# Side-chain changes in a minibinder against a putative pterin-4-alpha-carbinolamine dehydratase

The target was a putative pterin-4-alpha-carbinolamine dehydratase from Flavobacteriales.

Target sequence: MYHLEDFKTKVKALNLNWEYKNNGIYKEFILNDFKEALSFMNQVGELAEIQNHHPKWTNLYNKVQIYLTTHDFNGITDKDFNLALGIDQIFSKL

Starting binder sequence: MFVEEAKQAVREMLAARPPTAEGVEKMRQFVVRAKERGVDPKLTALFEITYNVGLQVYEQAVKENQ

The two are predicted to dock like this:
């Protein structure tokens, strides 16, 4: 589990813009429409299977809200950062 | 099968803290082979993204140790 100061250091070092929330990391993604939001979620789902780490998320029309945490550690681990980095890459290619 | 071998390579690369040069290179080779074999392009792109994640974390760790 990462302490808040360690989290800020890692987020800055990895050029992440995810926010600390409830012992996890959070980001909202705004797509152009529902179809693109669904396509984005399908790609994130496949990435989660590849990395064997899965998000908690909500979709409302063109918005996808993603929350990552590591339940076994009750906090943030490298798995959360690795998946976040991959999700940002999926989004950047849209 | 090839997909399972690629998933194992991902697991090994991301289990090291930070990823090692060897783990990153092994994953790169799996991405190259996936492209050569014409494996599902969408799945291959996601393996490549995961390779990029591992490489980024590895490179950042190298910079921090210089």
């Amino acid at each position: 589990m990462y302490h808040l100061e360690d989290f800020k250091t890692k987020v800055k070092a990895l050029n992440l813009n995810w926010e600390y929330k409830n012992n996890g990391i959070y980001k909202e993604f705004i797509l152009n429409d529902f179809k693109e939001a669904l396509s984005f979620m399908n790609q994130v789902g496949e990435l989660a299977e590849i990395q064997n780490h899965h998000p908690k998320w909500t979709n409302l029309y063109n918005k996808v809200q993603i929350y990552l945490t590591t339940h076994d550690f009750n906090g943030i681990t490298d798995k959360d950062f690795n998946l976040a980095l991959g999700i940002d890459q999926i989004f950047s290619k849209l | 099968m090839f997909v399972e071998e690629a998933k194992q390579a991902v697991r090994e690369m991301l289990a090291a803290r930070p990823p090692t040069a060897e783990g990153v290179e092994k994953m790169r080779q799996f991405v190259v082979r996936a492209k050569e074999r014409g494996v599902d392009p969408k799945l291959t792109a996601l393996f490549e993204i995961t390779y990029n994640v591992g490489l980024q974390v590895y490179e950042q760790a190298v910079k921090e140790n210089q």

All structures and binding outcomes here were computed, and none came from an experiment.

## Step 1: L43V

L43V, in the binder's third helix, left predicted affinity essentially unchanged. The leucine had rested against target I50, while the shorter valine made no consistent contact. Several other binder residues covered I50, which may have made this one dispensable. The starting sequence remained the best design so far.

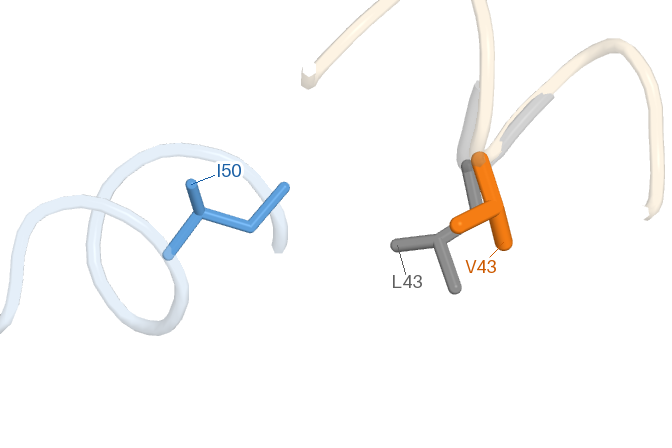
Binder change L43V beside target I50, with the old side chain in gray, the new one in orange and the target in blue. Dashes in these pictures mark polar contacts in a single prediction; some don't hold up in repeat predictions, and the text doesn't count them.

## Step 2: L14A

L14A, in the binder's first helix, was computed to be strongly unfavorable. Leucine had packed against target Q51, and alanine had no lasting contact to replace that. Binder T50 also lost touch with target I50, although binder L46 picked up target L47. A methyl group was probably too small to fill the space, and the change was discarded.

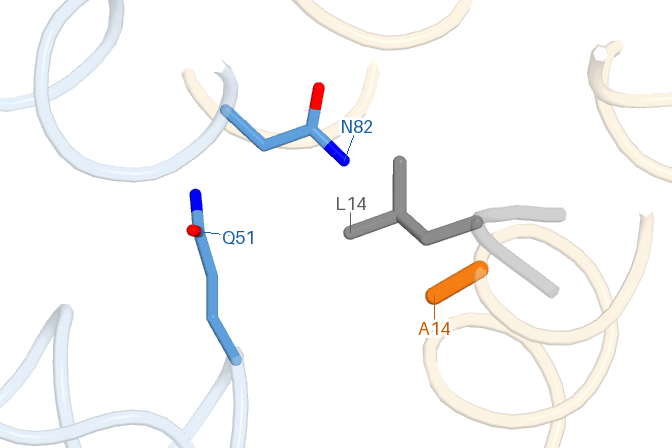
Binder change L14A, shown with target Q51 and N82.

## Step 3: L14K

With L14K, predicted affinity decreased sharply. The complex could not be modelled with confidence, so there were no reliable new contacts to compare with leucine's packing on target Q51. Lysine has the length, but may have been a poor substitute because it is unbranched and its charge is costly to bury. Leucine stayed.

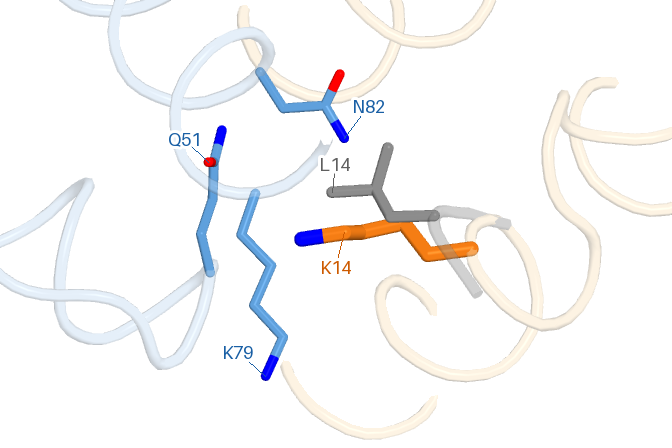
Binder change L14K, shown with target Q51, K79 and N82.

## Step 4: L14T

L14T was predicted to impair binding severely. Threonine gave up the contact with target Q51 and only grazed target N82. A new salt bridge from binder K7 to target E49 did not make up the difference. Like alanine and lysine, threonine lacks a large nonpolar group, which suggested that the site needed one. The change was dropped.

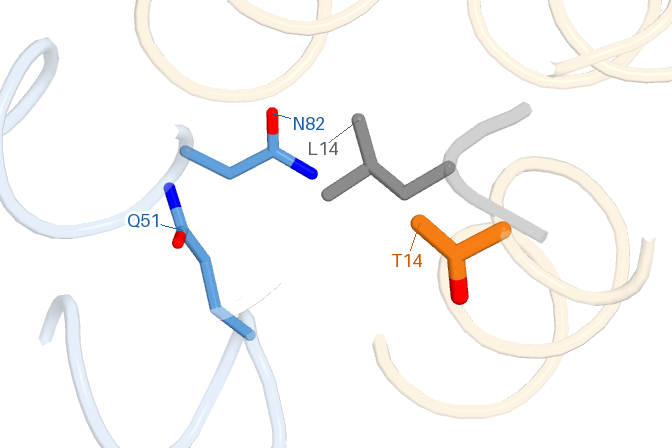
Binder change L14T, shown with target Q51 and N82.

## Step 5: V53T

Predicted affinity decreased with V53T, in the binder's third helix. Threonine preserved valine's packing against target N82 and L85 and added a hydrogen bond to N82. However, binder L46 and I49 both lost target I90, and I49 also lost target Q89. Binder R17 gained contact with target F73 but came near the like charge of target K79.

The hydroxyl may have shifted the binder at the expense of its hydrophobic packing, so valine was retained.

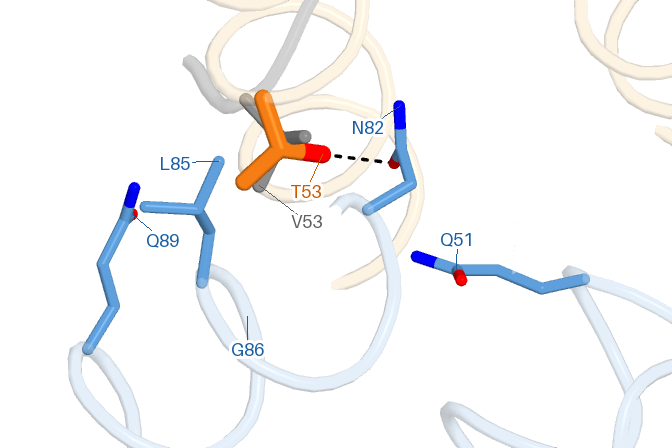
Binder change V53T, shown with target Q51, N82, L85, G86 and Q89.

## Step 6: L14F

L14F was predicted to improve binding. Where leucine had lain against target Q51, phenylalanine lay against target N82. Both target residues are polar, but the flat faces of their amides can pack against a ring without giving up hydrogen bonds at their edges. Phenylalanine also supplied the nonpolar bulk that alanine, lysine and threonine lacked, though the switch of partner did not by itself explain the gain. This became the best design so far.

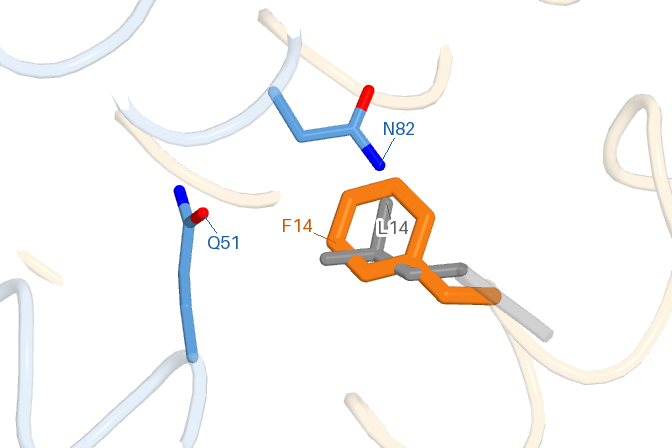
Binder change L14F, shown with target Q51 and N82.

## Step 7: T50N

Predicted affinity increased when T50N was added in the binder's third helix. Threonine had packed against target I50, whereas asparagine formed a hydrogen bond with target Q51. Binder R11 also gained hydrogen bonds to the backbone of target E49 and I50, and binder F14 now reached target Q51.

Asparagine's amide can both donate and accept hydrogen bonds, making it a natural partner for glutamine. The benefit may have come from that pairing, from the closer fit of the first helix, or from both. The best design so far now carried L14F+T50N.

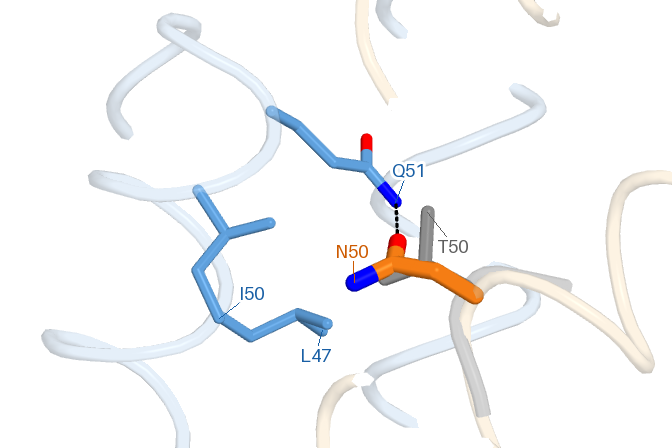
Binder change T50N, shown with target L47, I50 and Q51.

## Step 8: L46F

L46F, in the binder's third helix, was computed to be unfavorable. Leucine had touched target E46, L47, I50 and I90. Phenylalanine kept E46 and I50 and reached target Q43, but lost L47 and I90. Nearby, binder I49 traded target I90 for L47, and binder K7 came off target I50. The rigid ring probably fitted this hydrophobic patch less well than an aliphatic chain, and it was not kept.

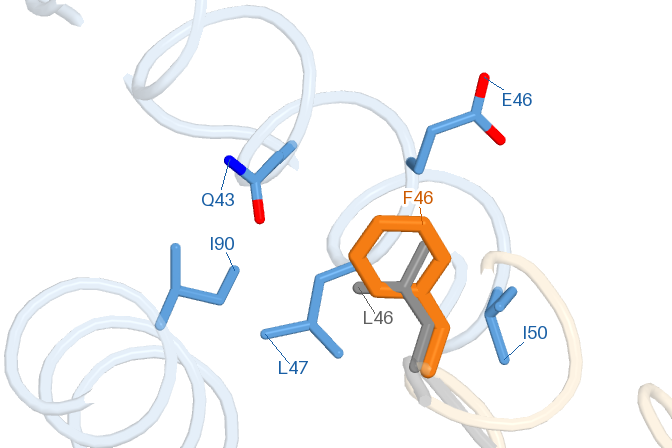
Binder change L46F, shown with target Q43, E46, L47, I50 and I90.

## Step 9: A45E

A45E was computed to be roughly neutral. Alanine, on the binder's third helix, had made no stable target contact, while glutamate formed a salt bridge with target K93. Such pairs often add little at the edge of an interface, where water competes for both charges, and that may have applied here. The change was not carried forward.

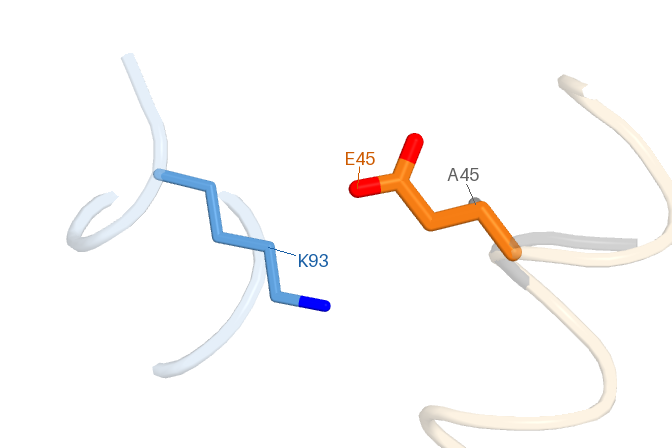
Binder change A45E, shown with target K93.

## Step 10: Q60L

Predicted affinity held about level with Q60L, near the end of the binder's third helix. Glutamine had packed against target A13 and L14, and leucine kept both while adding target K10. Since polar and nonpolar side chains fared alike, this outlying position seemed to gain little from extra hydrophobicity. Glutamine stayed.

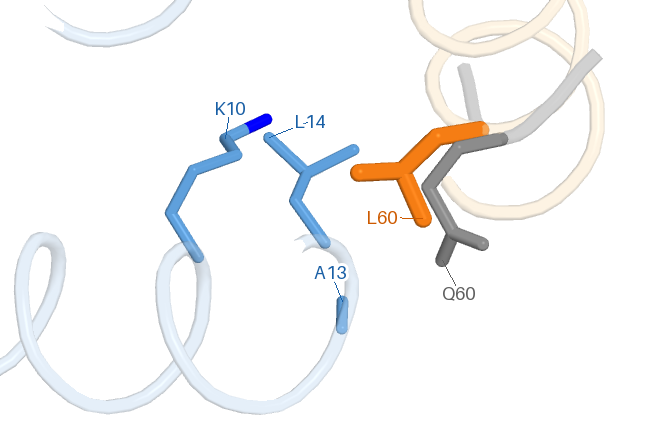
Binder change Q60L, shown with target K10, A13 and L14.

## Step 11: I49R

I49R, in the middle of the binder's third helix, was predicted to impair binding greatly. Isoleucine had sat against target G86, Q89 and I90, but with arginine no trustworthy binding arrangement emerged. A helical glycine leaves a shallow hollow that suits a compact hydrophobic partner, and a long, charged side chain probably could not settle there. The change was rejected.

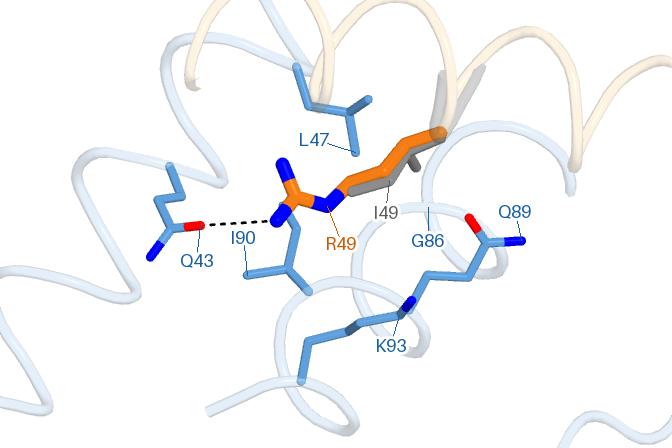
Binder change I49R, shown with target Q43, L47, G86, Q89, I90 and K93.

## Step 12: L46I

L46I made no appreciable difference to predicted affinity. Isoleucine kept leucine's contacts with target E46, L47 and I50, and exchanged target I90 for Q43. Phenylalanine had lost I90 too, so that loss alone was unlikely to explain step 8. The ring's size, or its loss of target L47, fitted the two results better. Leucine remained in place.

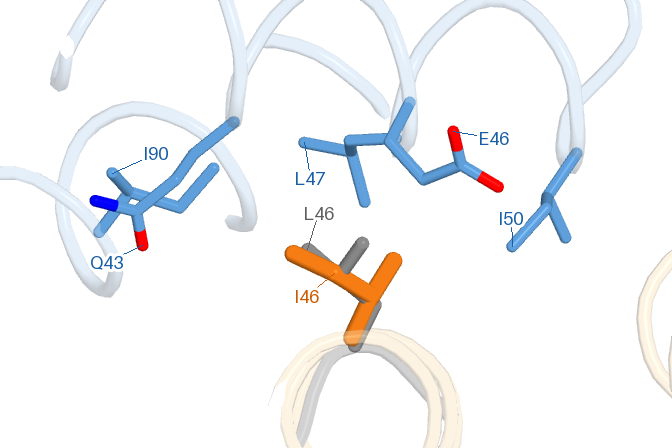
Binder change L46I, shown with target Q43, E46, L47, I50 and I90.

## Step 13: N52T

N52T, in the binder's third helix, was predicted neither to improve nor to impair binding. Asparagine had donated or accepted a hydrogen bond with target Q89, whereas threonine simply packed against it. The bond therefore appeared replaceable, perhaps because water could satisfy these groups about as well. The best design so far was unchanged.

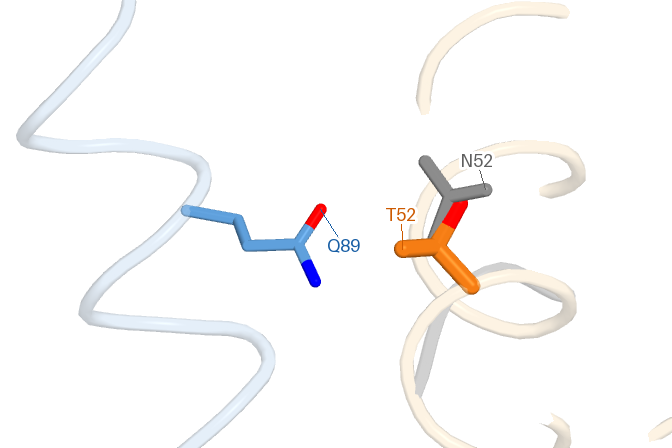
Binder change N52T, shown with target Q89.

## Step 14: R11T

R11T, in the binder's first helix, decreased predicted affinity. Arginine had hydrogen bonded to the backbone of target E49 and I50 and leaned on target N52, while threonine made no persistent contact. Binder K7 also lost target I50, and binder L46 lost target I90.

The target helix ends here and runs into a loop, and carbonyls at such ends often lack partners. Arginine's reach and hydrogen bond donors likely suited that geometry, so it was retained.

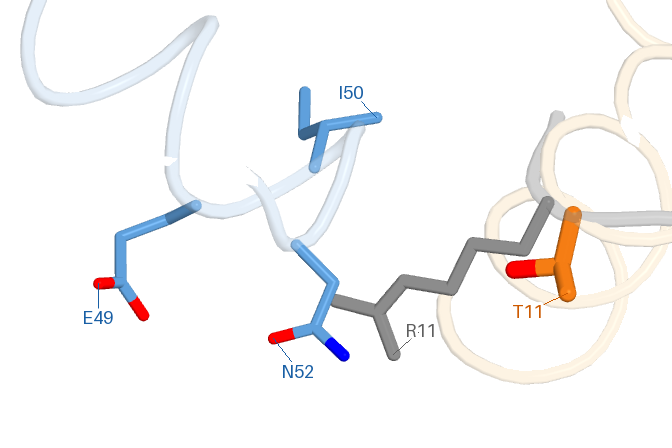
Binder change R11T, shown with target E49, I50 and N52.

## Step 15: R17E

R17E, in the loop after the binder's first helix, left predicted affinity about the same. Arginine had formed a salt bridge with target D78 in the starting design, but only brushed it in the best design so far. Glutamate packed against D78, bringing like charges together. The lack of a clear penalty suggested a site well screened by water. The change was not adopted.

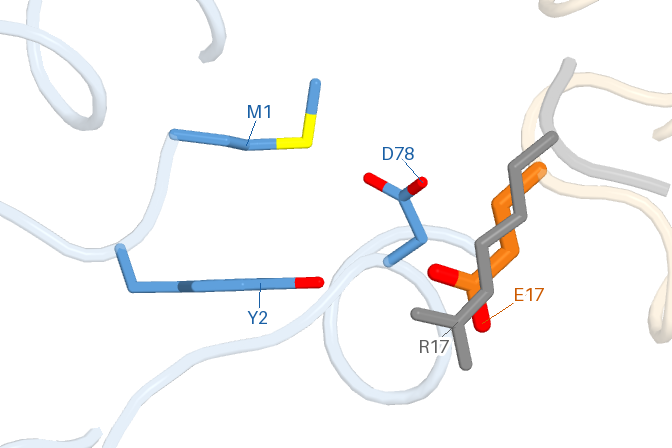
Binder change R17E, shown with target M1, Y2 and D78.

## Step 16: F14L

F14L, which restored the original residue with binder N50 now present, was computed to be about neutral. Leucine packed against target Q51 and N82 just as phenylalanine had, although binder L46 lost target I90. The ring's advantage in step 6 may thus have depended on the residue at binder position 50. Phenylalanine was kept.

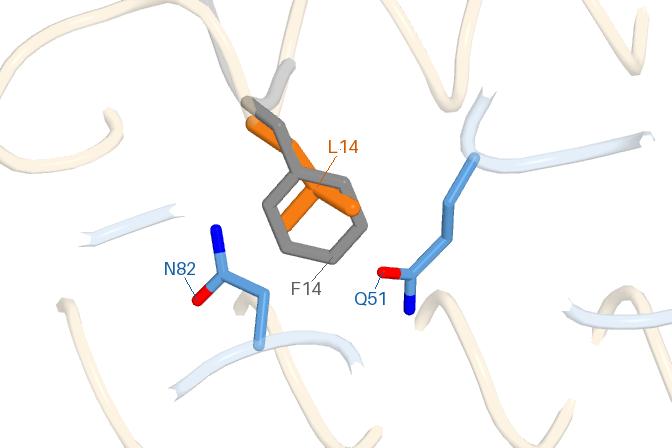
Binder change F14L, shown with target Q51 and N82.

## The final design

The best design overall carried L14F+T50N and was predicted to bind better than the starting design, with a confidently modelled interface.

Final binder sequence: MFVEEAKQAVREMFAARPPTAEGVEKMRQFVVRAKERGVDPKLTALFEINYNVGLQVYEQAVKENQ

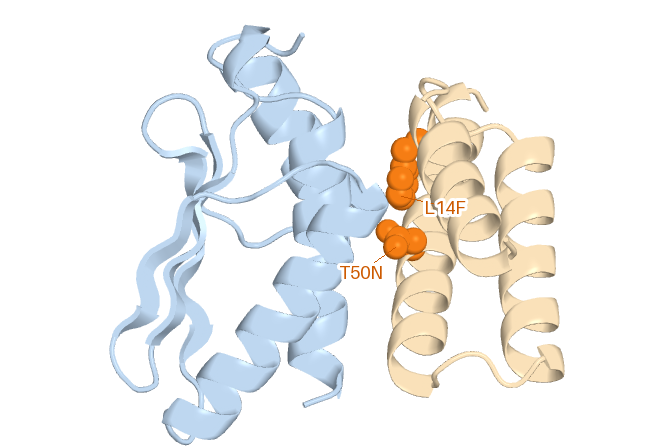
The whole final complex, with the target in pale blue, the binder in pale orange and the side chains that differ from the start as orange spheres.

## What this target wants from a binder

The predictions favored a large hydrophobic side chain, phenylalanine or leucine, at binder position 14 against target Q51 and N82. On the third helix, they favored leucine or isoleucine at 46 over target L47 and I50, isoleucine at 49 over target G86 and I90, and valine at 53 against target N82 and L85. Binder V10 and F47 also covered target I50, but were never varied.

The favored polar contacts clustered at the end of one target helix, with asparagine at binder position 50 bonding to target Q51, and arginine at 11 reaching the backbone of target E49 and I50. Binder positions 17, 43, 45, 52 and 60 each tolerated the one change tried, without predicted benefit.

The predictions argued most strongly against small or charged residues at binder position 14 and arginine at 49. They also disfavored phenylalanine at 46, and threonine at 11 or 53.